Nanobody design against a DUF4325 domain-containing protein

The target is a DUF4325 domain-containing protein from the Patescibacteria group.

Target sequence: MTLRLVKFGPILNSRPAGREVVLRAKQILNGFTDTYVQLDFSSVEVLTPSFADEFIKGLKNEYADKKATHMEFEKNVVIKETLALLGFI

Starting nanobody: QVQLVESGGGLVQAGGSLRLSCAASGSLSSSSVYGWYRQAPGKERELVAAIFKRIGSNYYADSVKGRFTISRDNAKNTVYLQMNSLKPEDTAVYYCAAVGSRTYKLYWGQGTQVTVSS

Here is the predicted structure of the unmutated complex.
């Protein structure tokens, strides 16, 4: 199962936005029995530490038996740097 | 080999100021992202501030906005955290961190203690 983050917008930049995207992701994921969730950050222009922290922790708390095993991002080095800073990659 | 060295921690009264320094050496002197984390007793380590070379702007946790300023002196390969209007809840071990520009791994310093007394 792949969750494309850009469908929630190219600018992902606050804790409230992170919480909102978790709620919308729940609706998408409730129809699946897979234990793996692939997070795809392709075409996301901005990902702030506050959004990433809220979103990934919120997703992990809600779906403890579902494990994000792969994060894809294009050549957006700022996304990669933000995820590395937070220890998610 | 340790390539991030923190200094400037200590004991300060509430309302006071401290400036933390983080000297980067070796491959970490060219990192494009540096951060300051802190860990209070019984709490998880949290990101306090970050400086991103590529976007030219800084990140601050809500709890420190307006009080803390991250900056970098490129000539000295040193990152600073200016901490003003300190509160007892700012008491923690503060860690400098850097993202390796080729590895995309997070590297840590050894930490410096900041204690804010009431």
């Amino acid at each position: 199962m792949t969750l494309r983050l850009v469908k929630f917008g190219p600018i992902l930049n606050s804790r409230p936005a992170g919480r909102e995207v978790v709620l919308r992701a729940k609706q998408i994921l409730n129809g699946f029995t897979d234990t793996y969730v692939q997070l795809d950050f392709s075409s996301v222009e901005v990902l702030t530490p506050s959004f990433a922290d809220e979103f990934i922790k919120g997703l992990k708390n809600e779906y403890a038996d579902k494990k994000a095993t792969h994060m894809e991002f294009e050549k957006n080095v700022v996304i990669k740097e933000t995820l590395a800073l937070l220890g998610f990659i | 080999q340790v390539q991030l060295v923190e200094s400037g921690g200590g004991l300060v009264q509430a309302g006071g100021s401290l400036r933390l320094s983080c000297a980067a050496s070796g491959s970490l002197s060219s990192s494009s992202v540096y951060g300051w984390y802190r860990q209070a007793p019984g709490k998880e380590r949290e990101l306090v501030a970050a400086i991103f070379k590529r976007i030219g702007s800084n990140y601050y946790a809500d709890s420190v906005k307006g009080r803390f300023t991250i900056s970098r002196d490129n000539a000295k390969n040193t990152v600073y955290l200016q901490m003003n209007s300190l509160k007892p809840e700012d008491t923690a071990v503060y860690y400098c961190a850097a993202v390796g520009s080729r590895t995309y791994k997070l590297y840590w310093g050894q930490g410096t203690q900041v204690t804010v007394s009431s």

All structures and binding outcomes here are computed predictions, not laboratory measurements.

Trial 1 makes G35F and F52S in the starting design, the first parent, and is predicted to diminish binding. In the parent, binder F52 in CDR2 rests on target P49, T82 and L85, while binder G35 only grazes L85. The variant cannot be placed reliably. Serine may give up useful nonpolar surface, or the new ring at 35 may crowd the interface. Neither mutation is kept.

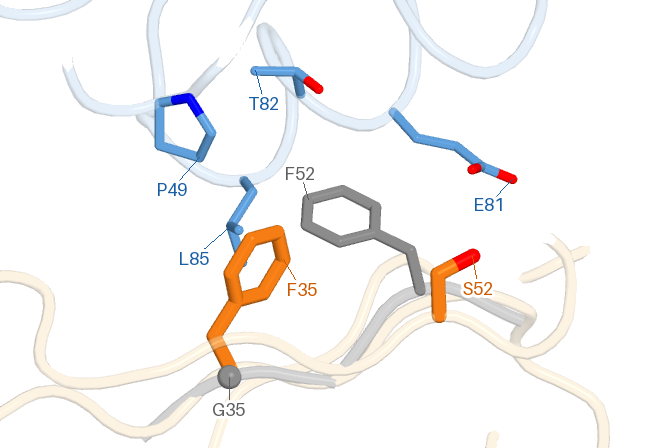
G35F and F52S overlaid on the parent's pose, with old side chains gray, new ones orange, and target P49, E81, T82 and L85 blue. These views use one predicted model apiece and draw its polar contacts as dashes; the description keeps to bonds found in a majority of the models.

Trial 2, Y59R with L106R, is predicted to boost binding. In CDR3, R106 keeps the leucine's contact with target L85 and adds hydrogen bonds to the backbone of L85 and L86. These residues end a helix, where free carbonyls suit arginine, which may explain the gain. Binder R59 keeps target P49 but loses S50. Elsewhere, binder F52 gains target E81, binder Y104 gains target A84, and binder V33 leaves target L85. This variant becomes the parent.

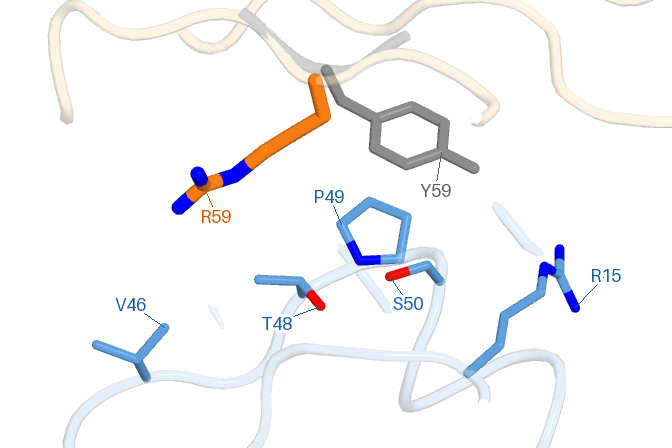
Y59R beside target T48, P49 and S50.

Trial 3 pairs F52Y with K53R and is expected to hurt badly. Binder F52 lies against target P49, E81 and T82, whereas binder K53 has no consistent partner. Both mutations are conservative, and with no dependable model of the new complex, the contacts do not explain the drop. The parent stays.

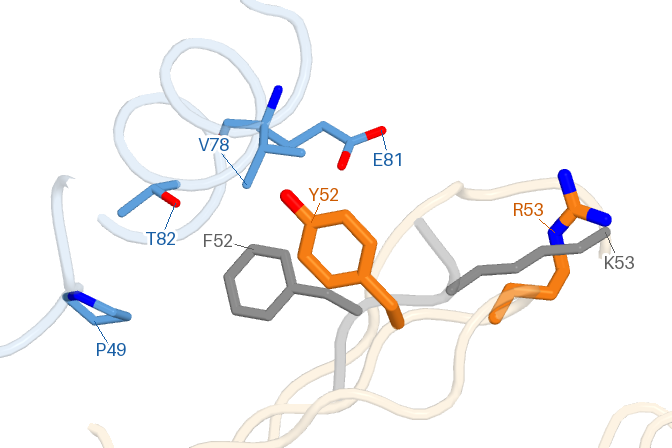
F52Y and K53R on the parent's pose, near target P49, V78, E81 and T82.

In trial 4, R59Y and V99L are predicted to be tolerated, with binding about unchanged. The restored tyrosine regains target S50, and the longer leucine in CDR3 trades target L85 for E81 while keeping A84. Binder E44 forms a salt bridge with target K57, and binder Y104 reaches target E81. The added contacts bring no clear benefit, so the parent is retained.

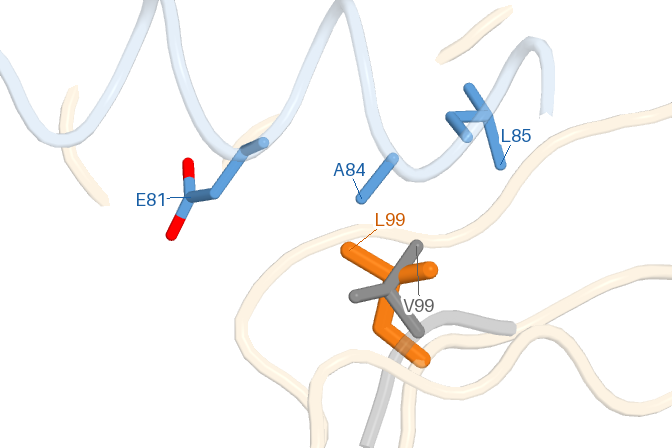
V99L with target E81, A84 and L85.

Trial 5 combines R54I and V99L, which are predicted to be very damaging and are dropped. Binder R54 lies along target V77 and V78 and forms a salt bridge with E81, which isoleucine cannot do. No reliable binding mode emerges. Since V99L is tolerated in trial 4, losing the arginine is the likelier cause.

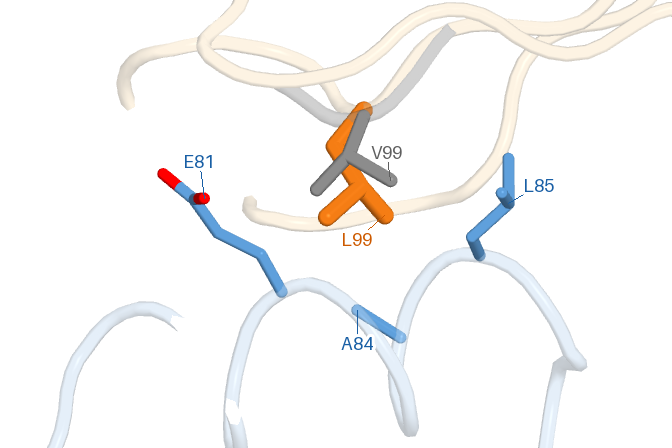
V99L on the parent's pose, beside target E81, A84 and L85.

Trial 6, F52I with Y104A, is predicted to diminish binding sharply. It removes two aromatic rings, one covering target P49, E81 and T82 and the other target K80 and A84. The variant's placement is uncertain, perhaps because the smaller side chains bury too little surface. The parent stands.

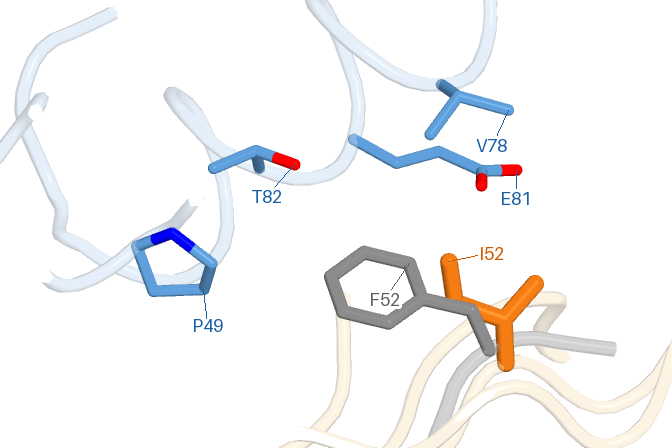
F52I on the parent's pose, among target P49, V78, E81 and T82.

For trial 7, R54G and Y104W are expected to hurt severely and are not kept. Glycine can supply neither the salt bridge to target E81 nor the packing on V77 and V78, while tryptophan adds bulk where the tyrosine meets target K80 and A84. The modelled complex is too uncertain to separate these effects.

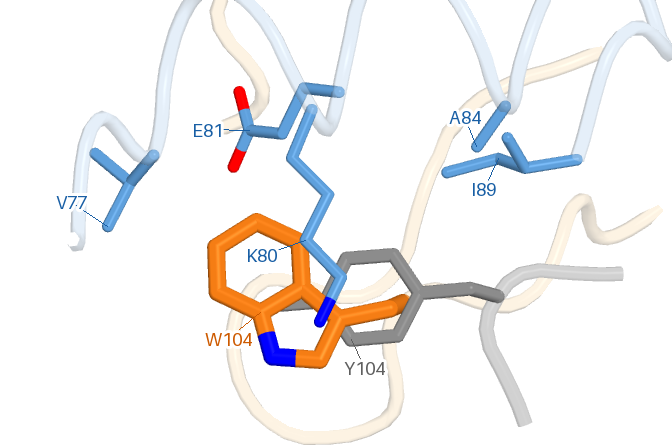
Y104W near target V77, K80, E81 and A84.

Trial 8 introduces Y104D and R106K, a pair predicted to be highly damaging. Aspartate replaces the ring on target K80 and A84 with a small charged group. Lysine keeps the charge of binder R106 but may not reproduce its hydrogen bonds to the backbone of target L85 and L86. No trustworthy pose results, and the parent remains.

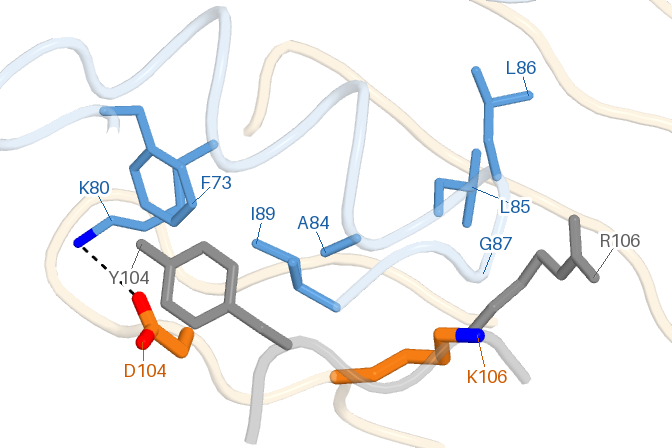
Y104D and R106K with target K80, A84, L85 and L86.

In trial 9, R54W and R106N are predicted to diminish binding greatly. Both arginines go, one paired with target E81 and the other bonded to the backbone of target L85 and L86. The variant has no well-defined position, plausibly because tryptophan lacks the charge and asparagine the reach. It is set aside.

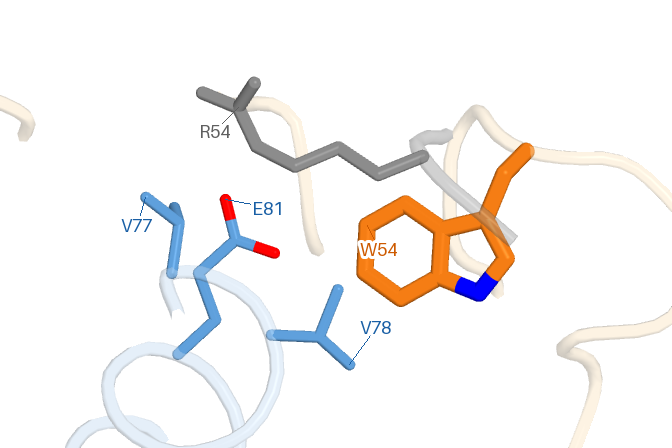
R54W on the parent's pose, next to target V77, V78 and E81.

Trial 10, S32G with F52Y, is predicted to be advantageous. Where the phenylalanine touches target P49, E81 and T82, the tyrosine sits against V78 and hydrogen bonds to T82, so its hydroxyl may help fix the ring in place. Binder position 32 only brushes target E81 before and after, and binder V33 regains target L85. The contrast with trial 3 suggests that K53R is harmful, that G32 accommodates the tyrosine, or both. This is the new parent.

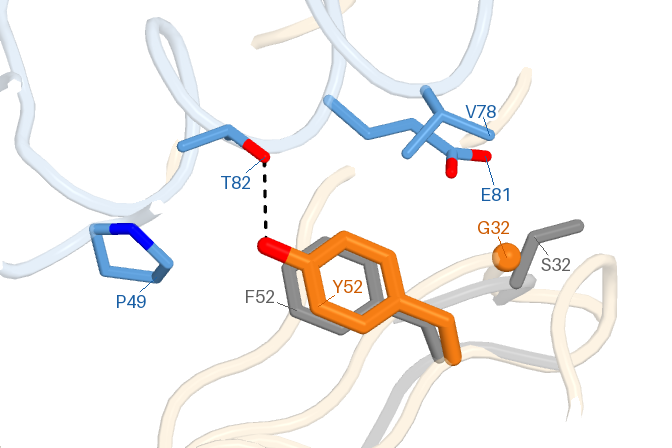
S32G and F52Y with target P49, V78, E81 and T82.

Trial 11 makes Y52H and R106V and is expected to hurt greatly. Histidine may be too short for the tyrosine's hydrogen bond to target T82, and a valine side chain cannot bond to the backbone of target L85 and L86. The variant cannot be positioned with confidence and is discarded.

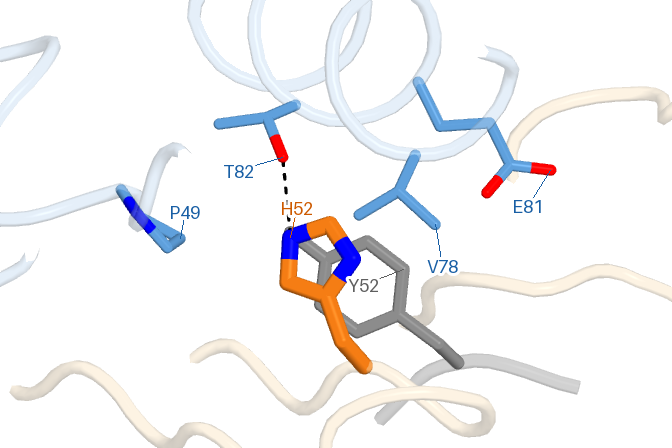
Y52H beside target P49, V78, E81 and T82.

Trial 12, K53R with V99L, is predicted to be very damaging, so the parent stays. Binder K53 still has no stable target contact, binder V99 touches target A84 and L85, and the variant yields no reliable complex. K53R is shared with trial 3 and is the stronger suspect, although the contacts offer no reason why.

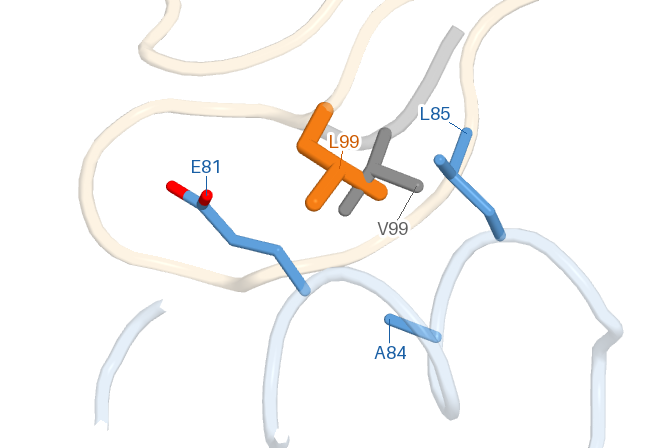
V99L near target E81, A84 and L85.

In trial 13, G32K and R59W are predicted to be tolerated, without a clear gain. Lysine, like glycine, hardly meets target E81, and tryptophan covers target P49 and S50 in place of the arginine's T48 and P49. Binder L47 gains target L86 and binder Y104 gains target V77, while binder V33 loses target L85. These shifts appear to balance, and the parent is unchanged.

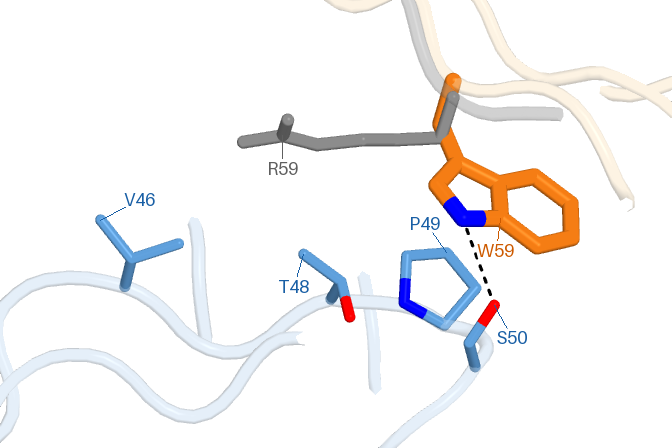
R59W with target V46, T48, P49 and S50.

Trial 14 tries G32H and R59V and is predicted to diminish binding steeply. Yet histidine touches target V78 and E81 and hydrogen bonds to E81 through both backbone and side chain, while valine keeps target T48 and P49. Binder V99 and Y104 also gain target E81. The cost may lie elsewhere: binder Y52 switches its hydrogen bond from target T82 to the backbone of target L47, binder R54 loses target V77, and the binder's own L47 loses target L85. Neither mutation is carried forward.

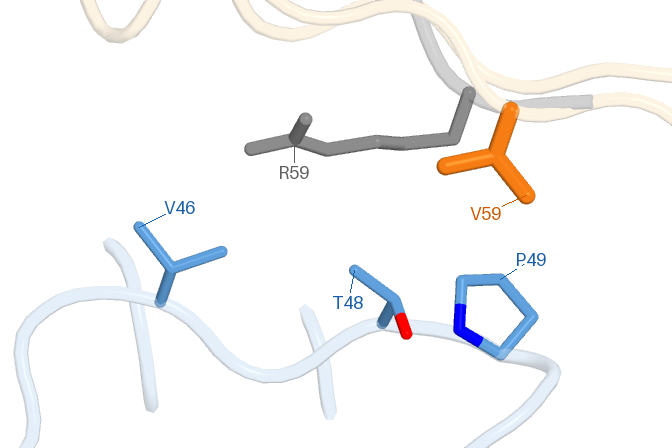
R59V beside target V46, T48 and P49.

Trial 15, V33L with V99G, is expected to hurt badly and is dropped. Both valines lie on the same target helix, V33 on E81 and L85 and V99 on A84 and L85. Enlarging one and removing the other's side chain may spoil that fit, though there is no dependable pose to show it.

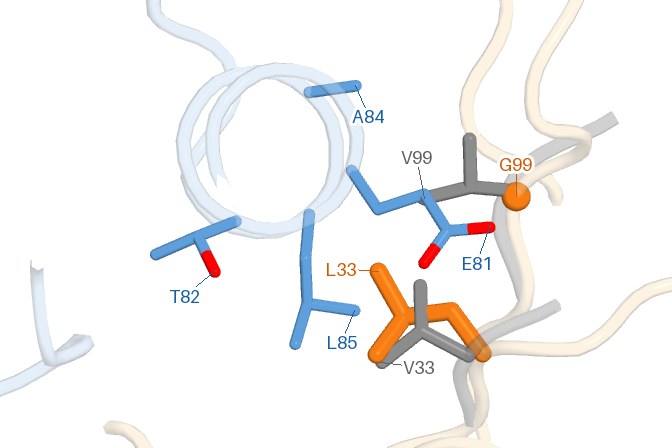
V33L and V99G on the parent's pose, with target E81, T82, A84 and L85.

In trial 16, V99L and Y104F are expected to help. Leucine again exchanges target L85 for E81 while keeping A84, and phenylalanine adds target E81 to the tyrosine's contact with K80. Together they may better cover the nonpolar stems of these charged residues. Earlier variants with V99L bring no gain, which points to Y104F or the combination, but neither is tested alone. The variant becomes the parent.

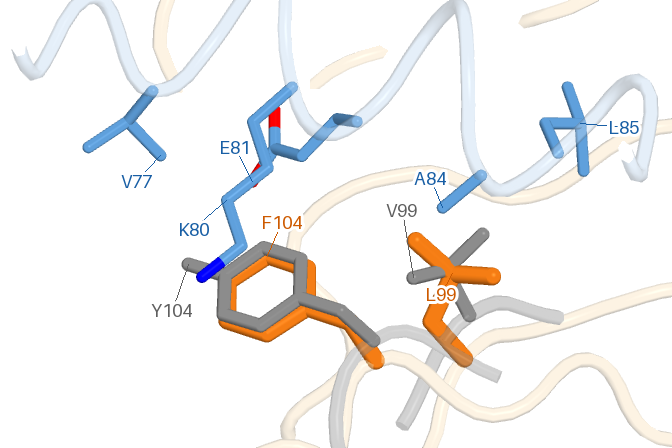
V99L and Y104F against target K80, E81, A84 and L85.

Trial 17 brings Y52L and L99D, which are predicted to be severely damaging. Leucine at 52 cannot hydrogen bond to target T82, and aspartate at 99 would put a negative charge against target E81 and A84, where repulsion from the glutamate is plausible. The new contacts are unresolved, and the parent is kept.

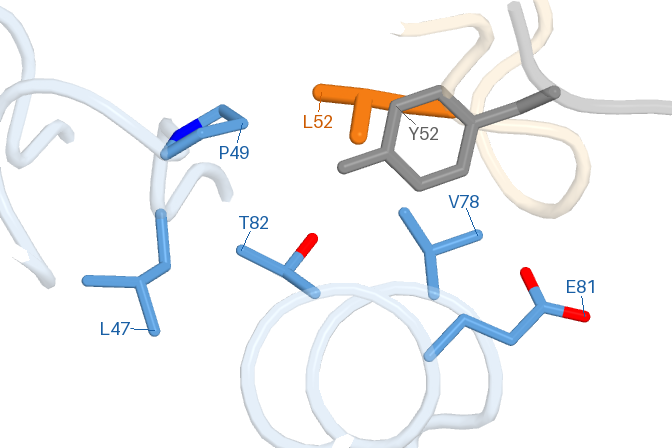
Y52L on the parent's pose, near target P49, V78, E81 and T82.

Trial 18, Y52Q with A97F, is predicted to diminish binding greatly and is not adopted. Glutamine can hydrogen bond but lacks the ring that rests on target V78. Binder A97 only skims target L85, and phenylalanine may not fit there. Without a credible pose, either could be responsible.

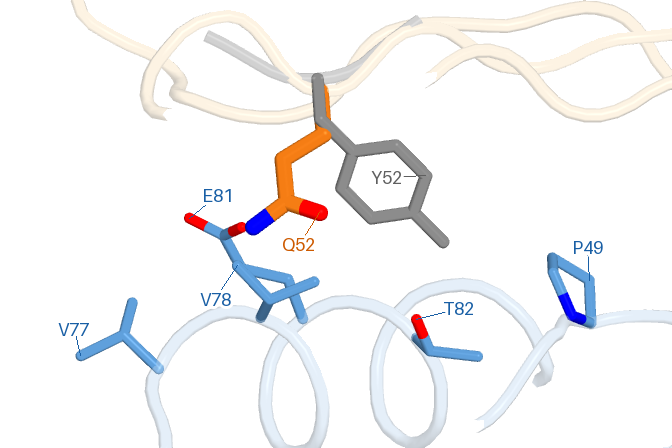
Y52Q among target P49, V77, V78, E81 and T82.

The best design is that of trial 16, carrying S32G, F52Y, Y59R, V99L, Y104F and L106R. It is predicted to bind far better than the start, with moderate confidence in the modelled interface.

Final sequence: QVQLVESGGGLVQAGGSLRLSCAASGSLSSSGVYGWYRQAPGKERELVAAIYKRIGSNRYADSVKGRFTISRDNAKNTVYLQMNSLKPEDTAVYYCAALGSRTFKRYWGQGTQVTVSS

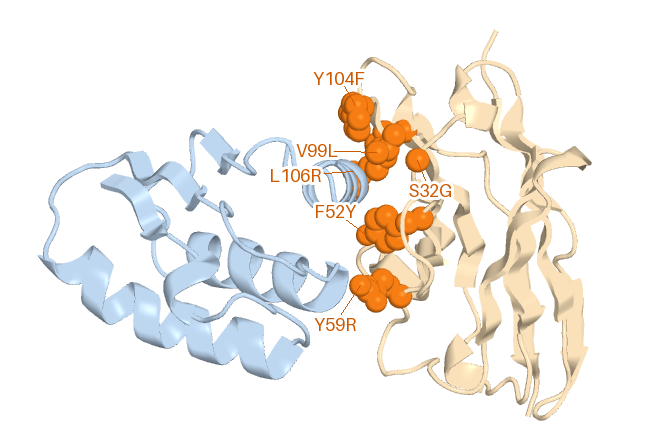
The final complex, with the target pale blue, the binder pale orange and side chains that differ from the start as orange spheres.

The predictions favor a binder that covers the target helix from V77 to L86 with nonpolar contacts and a few polar anchors. The preferred anchors are tyrosine at binder 52 for target V78 and T82, arginine at 54 for the charge of target E81, and arginine at 106 for the backbone of target L85 and L86. Framework Y37 also bonds to the target L85 backbone. Around these, the binder's hydrophobic V33, L47, I55, L99 and F104 cover the helix. Binder position 59, over target P49, appears more permissive, with arginine, tyrosine and tryptophan all found in comparable designs.

The predictions disfavor variants that replace binder R54 or R106, put a smaller side chain at 52 or 104, place glycine or aspartate at 99, add a ring at 35 or 97, or carry K53R. Because the mutations come in pairs, each of these warnings is an inference. Extra contacts are not enough for a predicted gain, particularly when existing anchors shift as they form.